Side-chain requirements of a minibinder against a GST N-terminal domain

A phenylalanine set in a loop is the most distinctive residue of the site considered here, which also includes a helical tyrosine, several aliphatic side chains and a short run of serine and threonine. The target is a GST N-terminal domain-containing protein from Pseudomonadota, and the binder is a 90-residue minibinder. All structures and effects on binding are computed predictions rather than measurements.

Target sequence: MDRAAGRTAMKLYMHPASTTCRSVMQFIAEEKLDVEMVNVNIFTGEHYGDAYTRLNPNRLIPLLEDGDFRLTESASILRYLAEKTGSHAYPADPRARARVNERLD

Starting binder sequence: SSEILELIEAAKEKAREEFPPFKDRIDEVFDFLEENVAAIEARRGSPRVQELESLLRQMVETSPDDKEQLAYLMHEIDQAAYQIRKRLQQ

Structure prediction before any mutation:
């Protein structure tokens, strides 16, 4: 089987102006992750519209979509991406990991 | 009435005037804040409440002509209220 599944793009529903999206966008850029950026226009209220609300009932950004898996909360998204990709930014050592979690929470 | 309640009410009025299509969501967000003002006041020293206060003041003080800043602030207030709701449910 072709390794196309390893190139399945995740989607991040976001807007660059949103403070909560910036840390996730920065992490994706720094780690060079294959994530499609899907703009949600918070200046026109797109995040409050029916289409976006069906994707994310809390009507906030960011939202990560990985296949049929959807995840909200920027800290949760950062942890998920770091674990999925083996990033050193979220270490396995319990004490180091605890310090990262303290900063994220 | 408290200073935080006055900020909440003033920011609510401002948001409703500036974003009429979103009145239902605006009411959801600000009614939560109004209903929980005593708990919010009890936590005024916390970073989350300080952030909320700062955002509410900015909303009240921003010119009606600065539509983009007002929309940005509404999004940030919505997010801040969500975080406070999560904390109060613990």

The starting design meets the target mainly through helix 4. Binder E68 and A71 lie against the loop phenylalanine, F43, while Y72, H75 and E76 hydrogen-bond to target S18 or T19. Further along, binder D78 bonds to target Y48, Q79 rests on T20 and L60, and Y82, Q83 and K86 gather around target E73. Outside this helix, binder F22 in a loop and R25 in helix 2 both reach target Y48.

Introduced into the starting design, E68D produces a predicted gain in binding. The aspartate in helix 4 lies against target F43 as the glutamate does, carrying the same charge on a shorter side chain, so the contacts do not explain the gain. This candidate becomes the current lead.

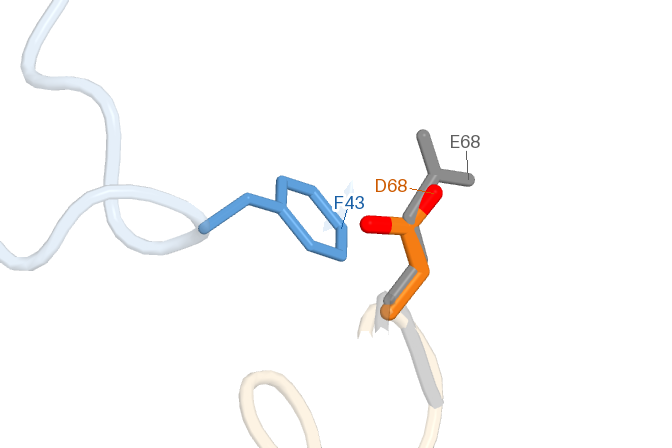
E68D beside target F43, with the old side chain in gray, the new one in orange and the target in blue. Only one of the repeated predictions is pictured each time, with dashes for its possible hydrogen bonds; the text counts only contacts that most of the models share.

For the A71V candidate, predicted binding deteriorates sharply. Valine still meets target F43, but binder F22 loses its contact with T44. A branched side chain may be too bulky where helix 4 approaches this loop, and alanine is retained.

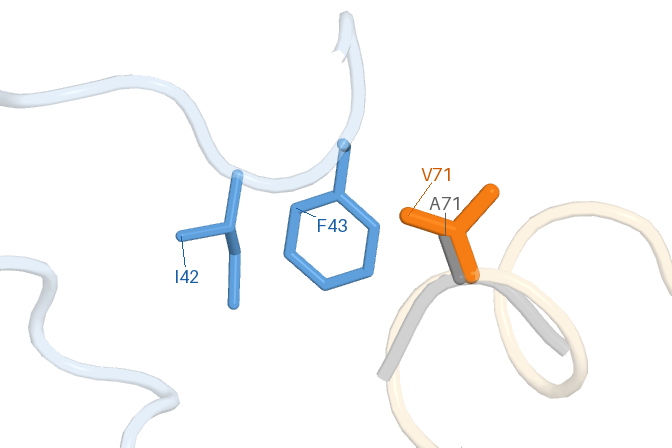
A71V with target I42 and F43.

The binder is next modified through F22A/Q83Y, and its modelled affinity falls. Alanine at 22 keeps target Y48 but gives up T44 and G45, while tyrosine at 83 trades a hydrogen bond to E73 for glancing contact with T20, E73 and S74. Binder Y72 also loses its bond to T19, and Q79 its contact with L60. Neither edit can be blamed alone, and both are dropped.

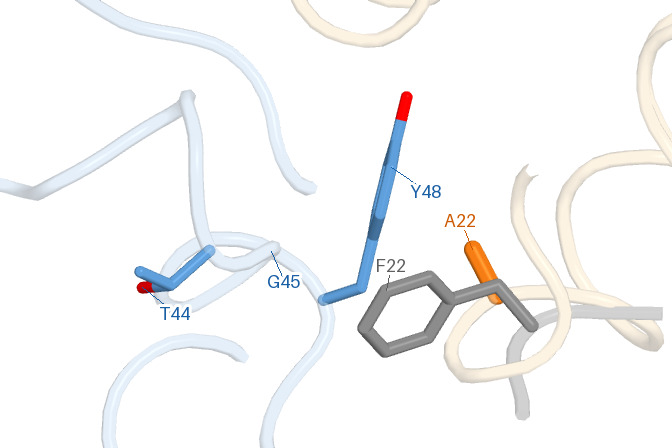
F22A with target T44, G45 and Y48.

Relative to the current lead, K86Y is predicted to disfavor complex formation. The lysine, late in helix 4, forms a salt bridge with target E73, whereas the neutral tyrosine finds no lasting partner. Losing the charge pair probably contributes, although the F22 contact with target T44 and the Y72 bond to T19 also disappear. Lysine stays.

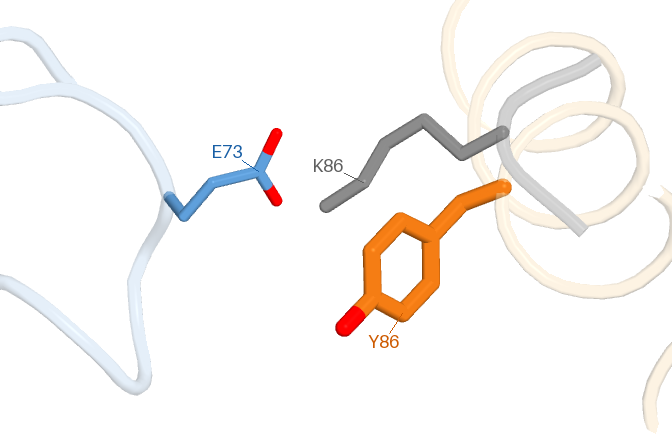
K86Y with target E73.

Applied to the current lead, R25N/H75T produces a large loss in computed binding. In the lead, R25 lies along target Y48 and R59 and bonds to the backbone of N58, while H75 bonds to S18 and nestles against I42 and I61. The shorter replacements may fail to span these distances, but the complex cannot be modelled reliably, so their contacts are unknown. The pair is discarded.

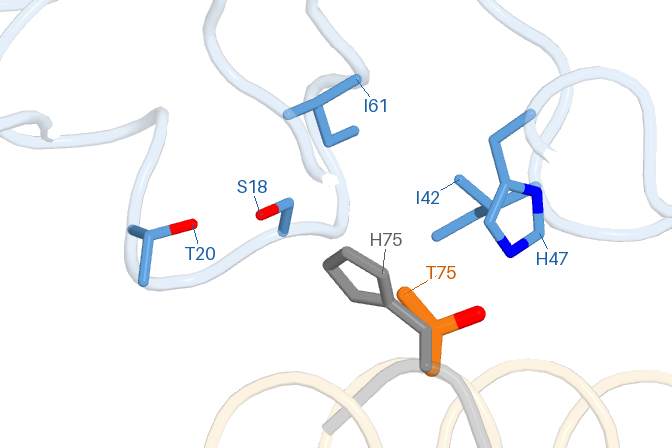
H75T with target S18, T20, I42, H47 and I61.

With R25K/D78P, binding is expected to deteriorate severely. Lysine keeps the charge at 25 but lacks arginine's flat hydrogen-bonding group, and proline cannot reproduce the bond from D78 to target Y48. Proline may also distort helix 4, since it has no backbone amide hydrogen. No trustworthy placement of the binder emerges to test these ideas, and neither edit is kept.

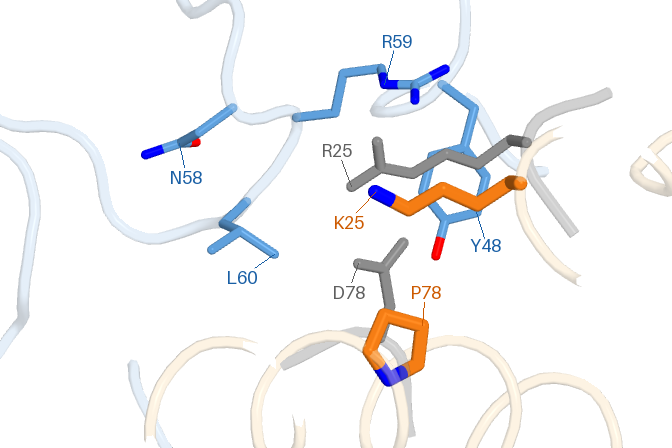
R25K/D78P with target Y48, N58, R59 and L60.

When the binder is modified through F22M, its predicted affinity falls steeply. Phenylalanine covers target T44, G45 and Y48, whereas methionine reaches only Y48. Hydrophobicity alone therefore seems insufficient at this loop position, where a broad, rigid ring may fit better over the backbone that glycine leaves exposed. The lead is unchanged.

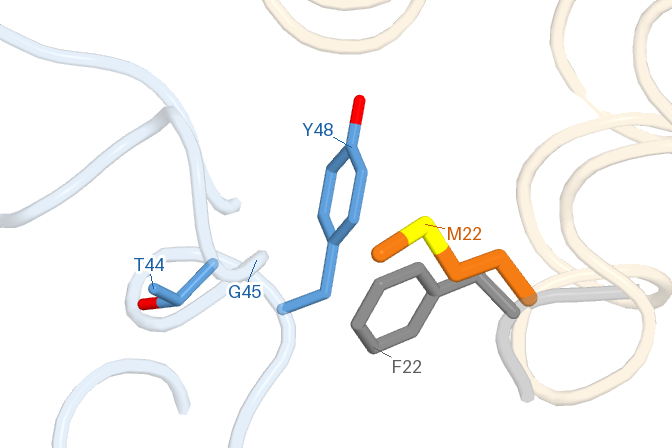
F22M with target T44, G45 and Y48.

Compared with the current lead, Y72W/Q79T strongly favors complex formation in the model. Tyrosine at 72 hydrogen-bonds to target T19, while tryptophan instead bonds to the backbone of A17 and lies against A17 and F43. Threonine at 79 only grazes T20 and L60, on which glutamine rests. The gain comes despite binder F22 losing T44 and Q83 losing its bond to E73. The indole, which combines a wide nonpolar face with a hydrogen-bond donor, is a plausible cause, but no candidate isolates it. Both edits pass into the current lead.

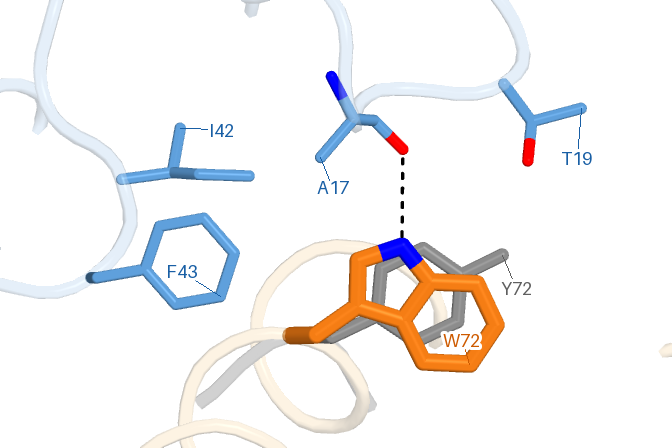
Y72W with target A17, T19, I42 and F43.

Introduced into this lead, E76Q produces a predicted loss in binding. Glutamate, in the middle of helix 4, bonds to both the backbone and the side chain of target T19. Glutamine keeps only the side-chain bond, and binder H75 no longer sits snugly against S18. A carboxylate, whose oxygens both accept hydrogen bonds, appears better suited here than an amide, and E76 remains.

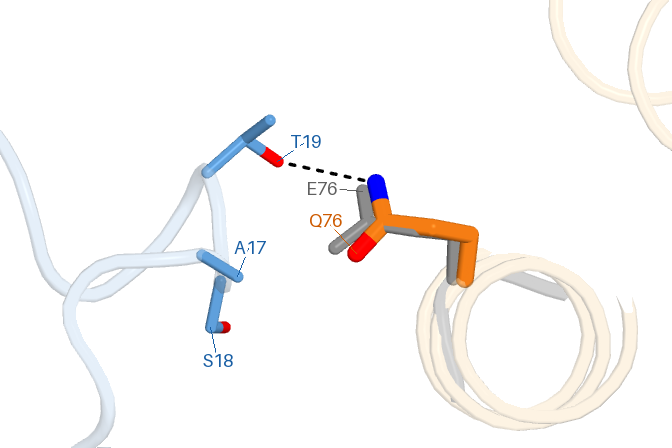
E76Q with target A17, S18 and T19.

For the F22W candidate, modelled binding improves. Phenylalanine at this stage contacts only target G45 and Y48, and tryptophan keeps these while extending over F43 and T44. Together with the methionine result, this suggests that the patch rewards a large aromatic surface. W22 joins the current lead.

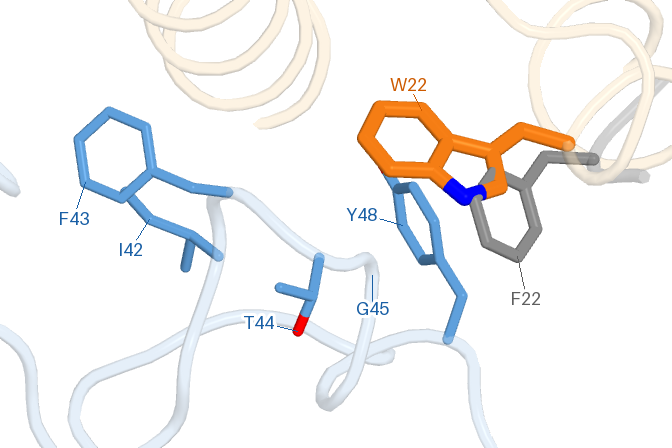
F22W with target I42, F43, T44, G45 and Y48.

The binder is then altered through Q83A, and its computed affinity holds steady. Having already lost its bond to target E73, this helix 4 glutamine merely brushes T20, so alanine, which makes no persistent contact, presumably has little to forfeit. The edit is not carried forward.

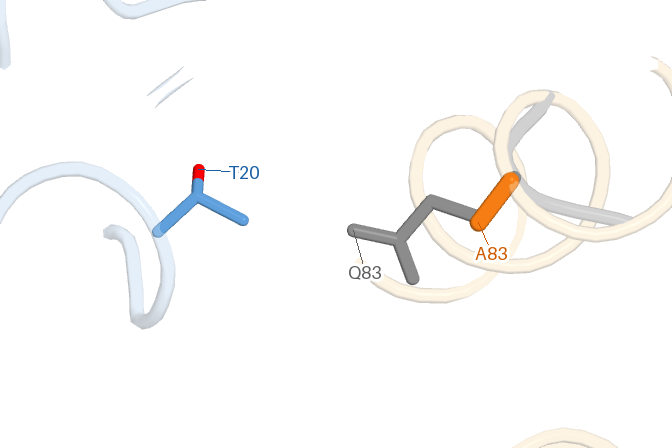
Q83A with target T20.

Relative to the current lead, the reversion D68E seems to leave predicted complex formation unaffected. Either acid lies against target F43. The earlier advantage of aspartate is thus not evident in this background, for reasons the contacts do not reveal. D68 is retained.

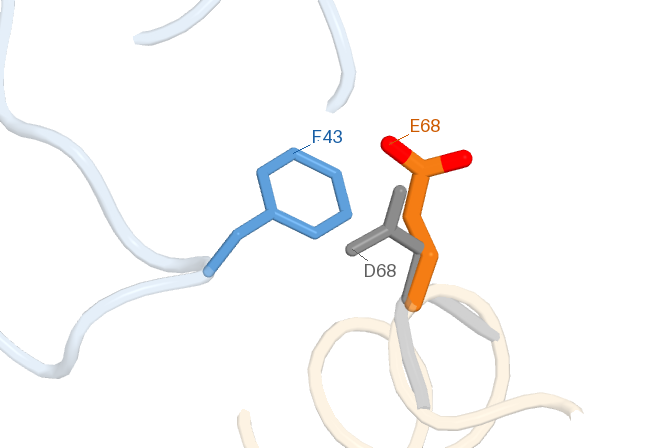
D68E with target F43.

Placed in the current lead, T79S produces no net change in predicted binding. Both small hydroxyl side chains only skim target T20 and L60, which suggests that threonine's methyl group adds little. Binder Q83 regains its bond to E73 without apparent benefit, and the lead keeps T79.

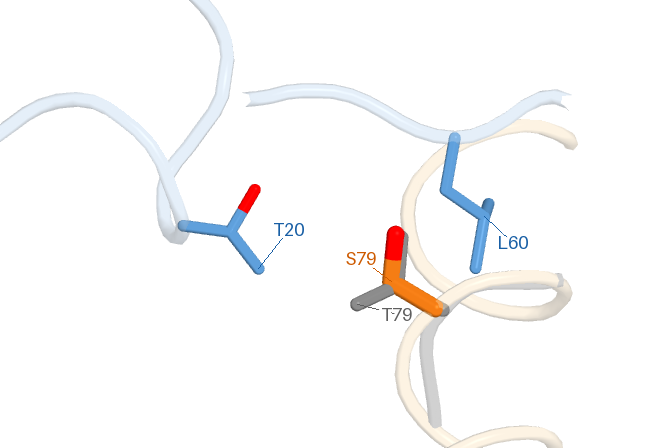
T79S with target T20 and L60.

For D78Y, computed binding deteriorates markedly. Aspartate bonds to target Y48 and touches L60, whereas tyrosine lies against Y48, R59 and L60 and bonds to R59. Elsewhere, binder W22 gains a bond to the T44 backbone and contact with G49, and binder E28 forms a salt bridge with R59. However, R25 loses its bond to the N58 backbone, and Y82 its close fit against E73. The ring may displace interactions worth more than those it creates, so added contacts need not signal a better design. The edit is rejected.

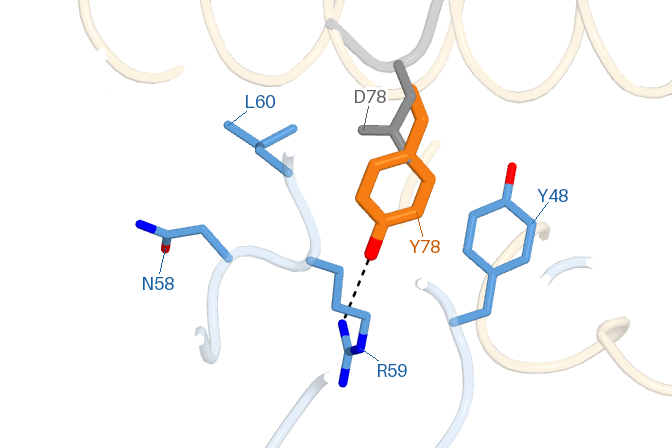
D78Y with target Y48, N58, R59 and L60.

When E76F modifies the binder, its expected affinity drops sharply. Phenylalanine cannot form glutamate's hydrogen bonds and scarcely reaches target T19. Binder H75 loses its hold on S18, and W72 gives up its bond to A17 while settling against target H15, S18 and I42. A bulky ring here appears to disturb the neighboring polar contacts as well, and it is not adopted.

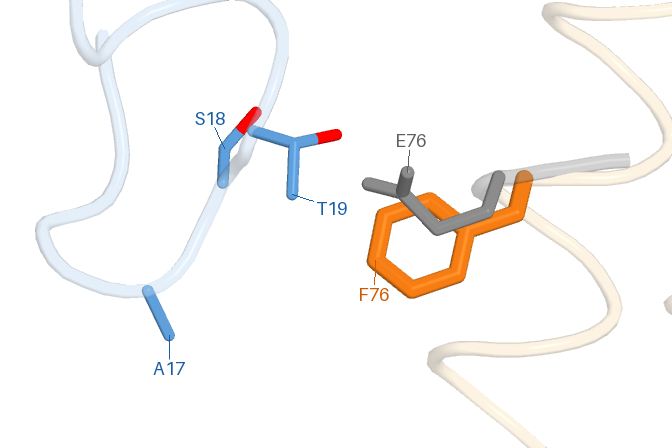
E76F with target A17, S18 and T19.

Against the current lead, H75N/Y82M is predicted to disfavor complex formation. Asparagine at 75 retains target I42 but loses I61 and the bond to S18. Methionine at 82 retains L60 but loses E73. Each edit removes both a hydrogen bond and some contact surface from helix 4, so their shares of the loss are uncertain. Neither is kept.

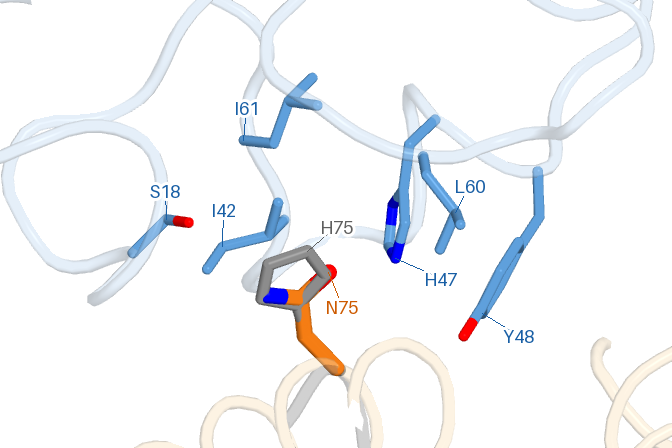
H75N with target S18, I42, H47, Y48, L60 and I61.

Introduced into the current lead, E76V produces a loss in modelled binding. Valine gives up the bonds to target T19 and forms no stable contact in their place. The neighboring bonds survive, which may explain why the penalty is milder than with phenylalanine. Glutamate again stays.

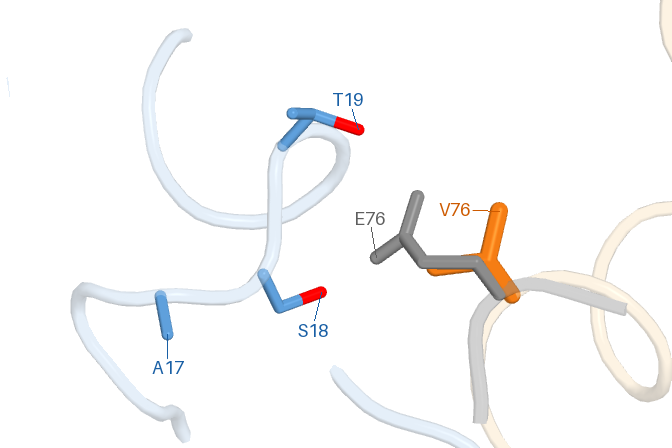
E76V with target A17, S18 and T19.

For the E76Y candidate, predicted binding deteriorates greatly. Tyrosine preserves a bond to the backbone of target T19 and rests against T19 and T20, but loses the side-chain bond. As with phenylalanine, binder W72 shifts and loses its bond to A17, and H75 releases S18. Aromatic bulk thus seems disruptive even when it carries a hydroxyl, and the edit is set aside.

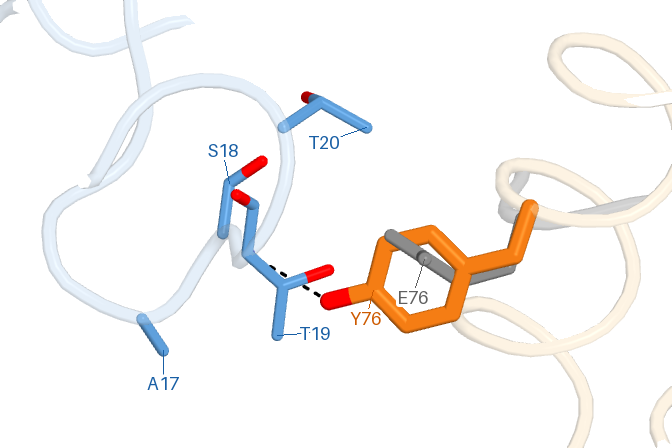
E76Y with target A17, S18, T19 and T20.

The binder is modified through Y82N, and its predicted affinity holds steady. Like tyrosine, asparagine touches target L60 and hydrogen-bonds to E73, although it no longer lies closely against that glutamate. Binder T79 gains firmer contact with T20. The ring appears dispensable when a smaller polar residue serves the same partners, but without a gain the lead keeps Y82.

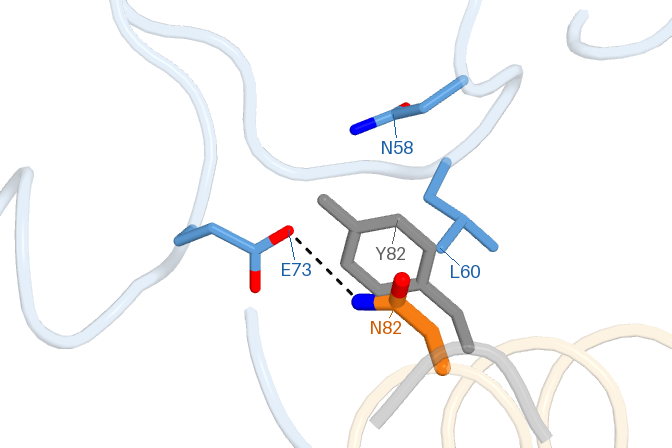
Y82N with target N58, L60 and E73.

The best design overall carries F22W/E68D/Y72W/Q79T. It is predicted to bind far better than the starting design, and its interface is modelled with confidence.

Final binder sequence: SSEILELIEAAKEKAREEFPPWKDRIDEVFDFLEENVAAIEARRGSPRVQELESLLRQMVETSPDDKDQLAWLMHEIDTAAYQIRKRLQQ

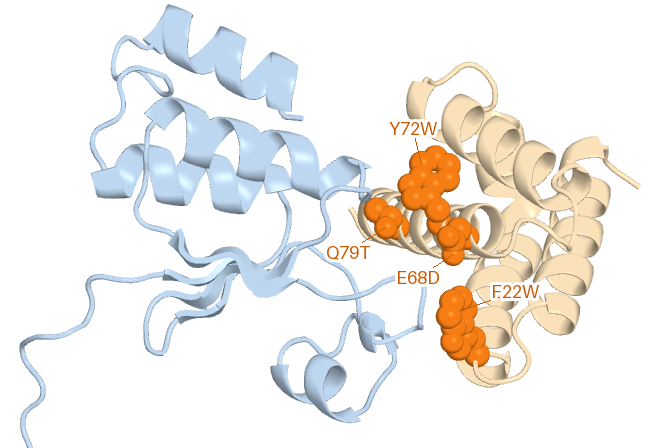
The final complex, with the target in pale blue, the binder in pale orange and the side chains that differ from the start as orange spheres.

The predictions favor a binder that flanks target F43 with large aromatic residues: tryptophan at 22, spreading over F43 to G45 and Y48, and tryptophan at 72, reaching the A17 backbone, although the latter is tested only together with T79. Binder position 71 does better with alanine than with valine. Along helix 4, the preferred polar residues are glutamate at 76 for target T19, aspartate at 78 for Y48 and, on the evidence of paired edits, histidine at 75 for S18. Arginine at 25, which bonds to the N58 backbone, has similarly indirect support.

Binder position 82 accepts tyrosine or asparagine, both of which bond to target E73, and lysine is preferred to tyrosine at 86, although its salt bridge is not among the final contacts. In the final background, positions 68, 79 and 83 tolerate the modest changes tried. The predictions argue against smaller, nonaromatic residues at 22, tyrosine and probably proline at 78, and every tested replacement of the carboxylate at 76, especially aromatic rings.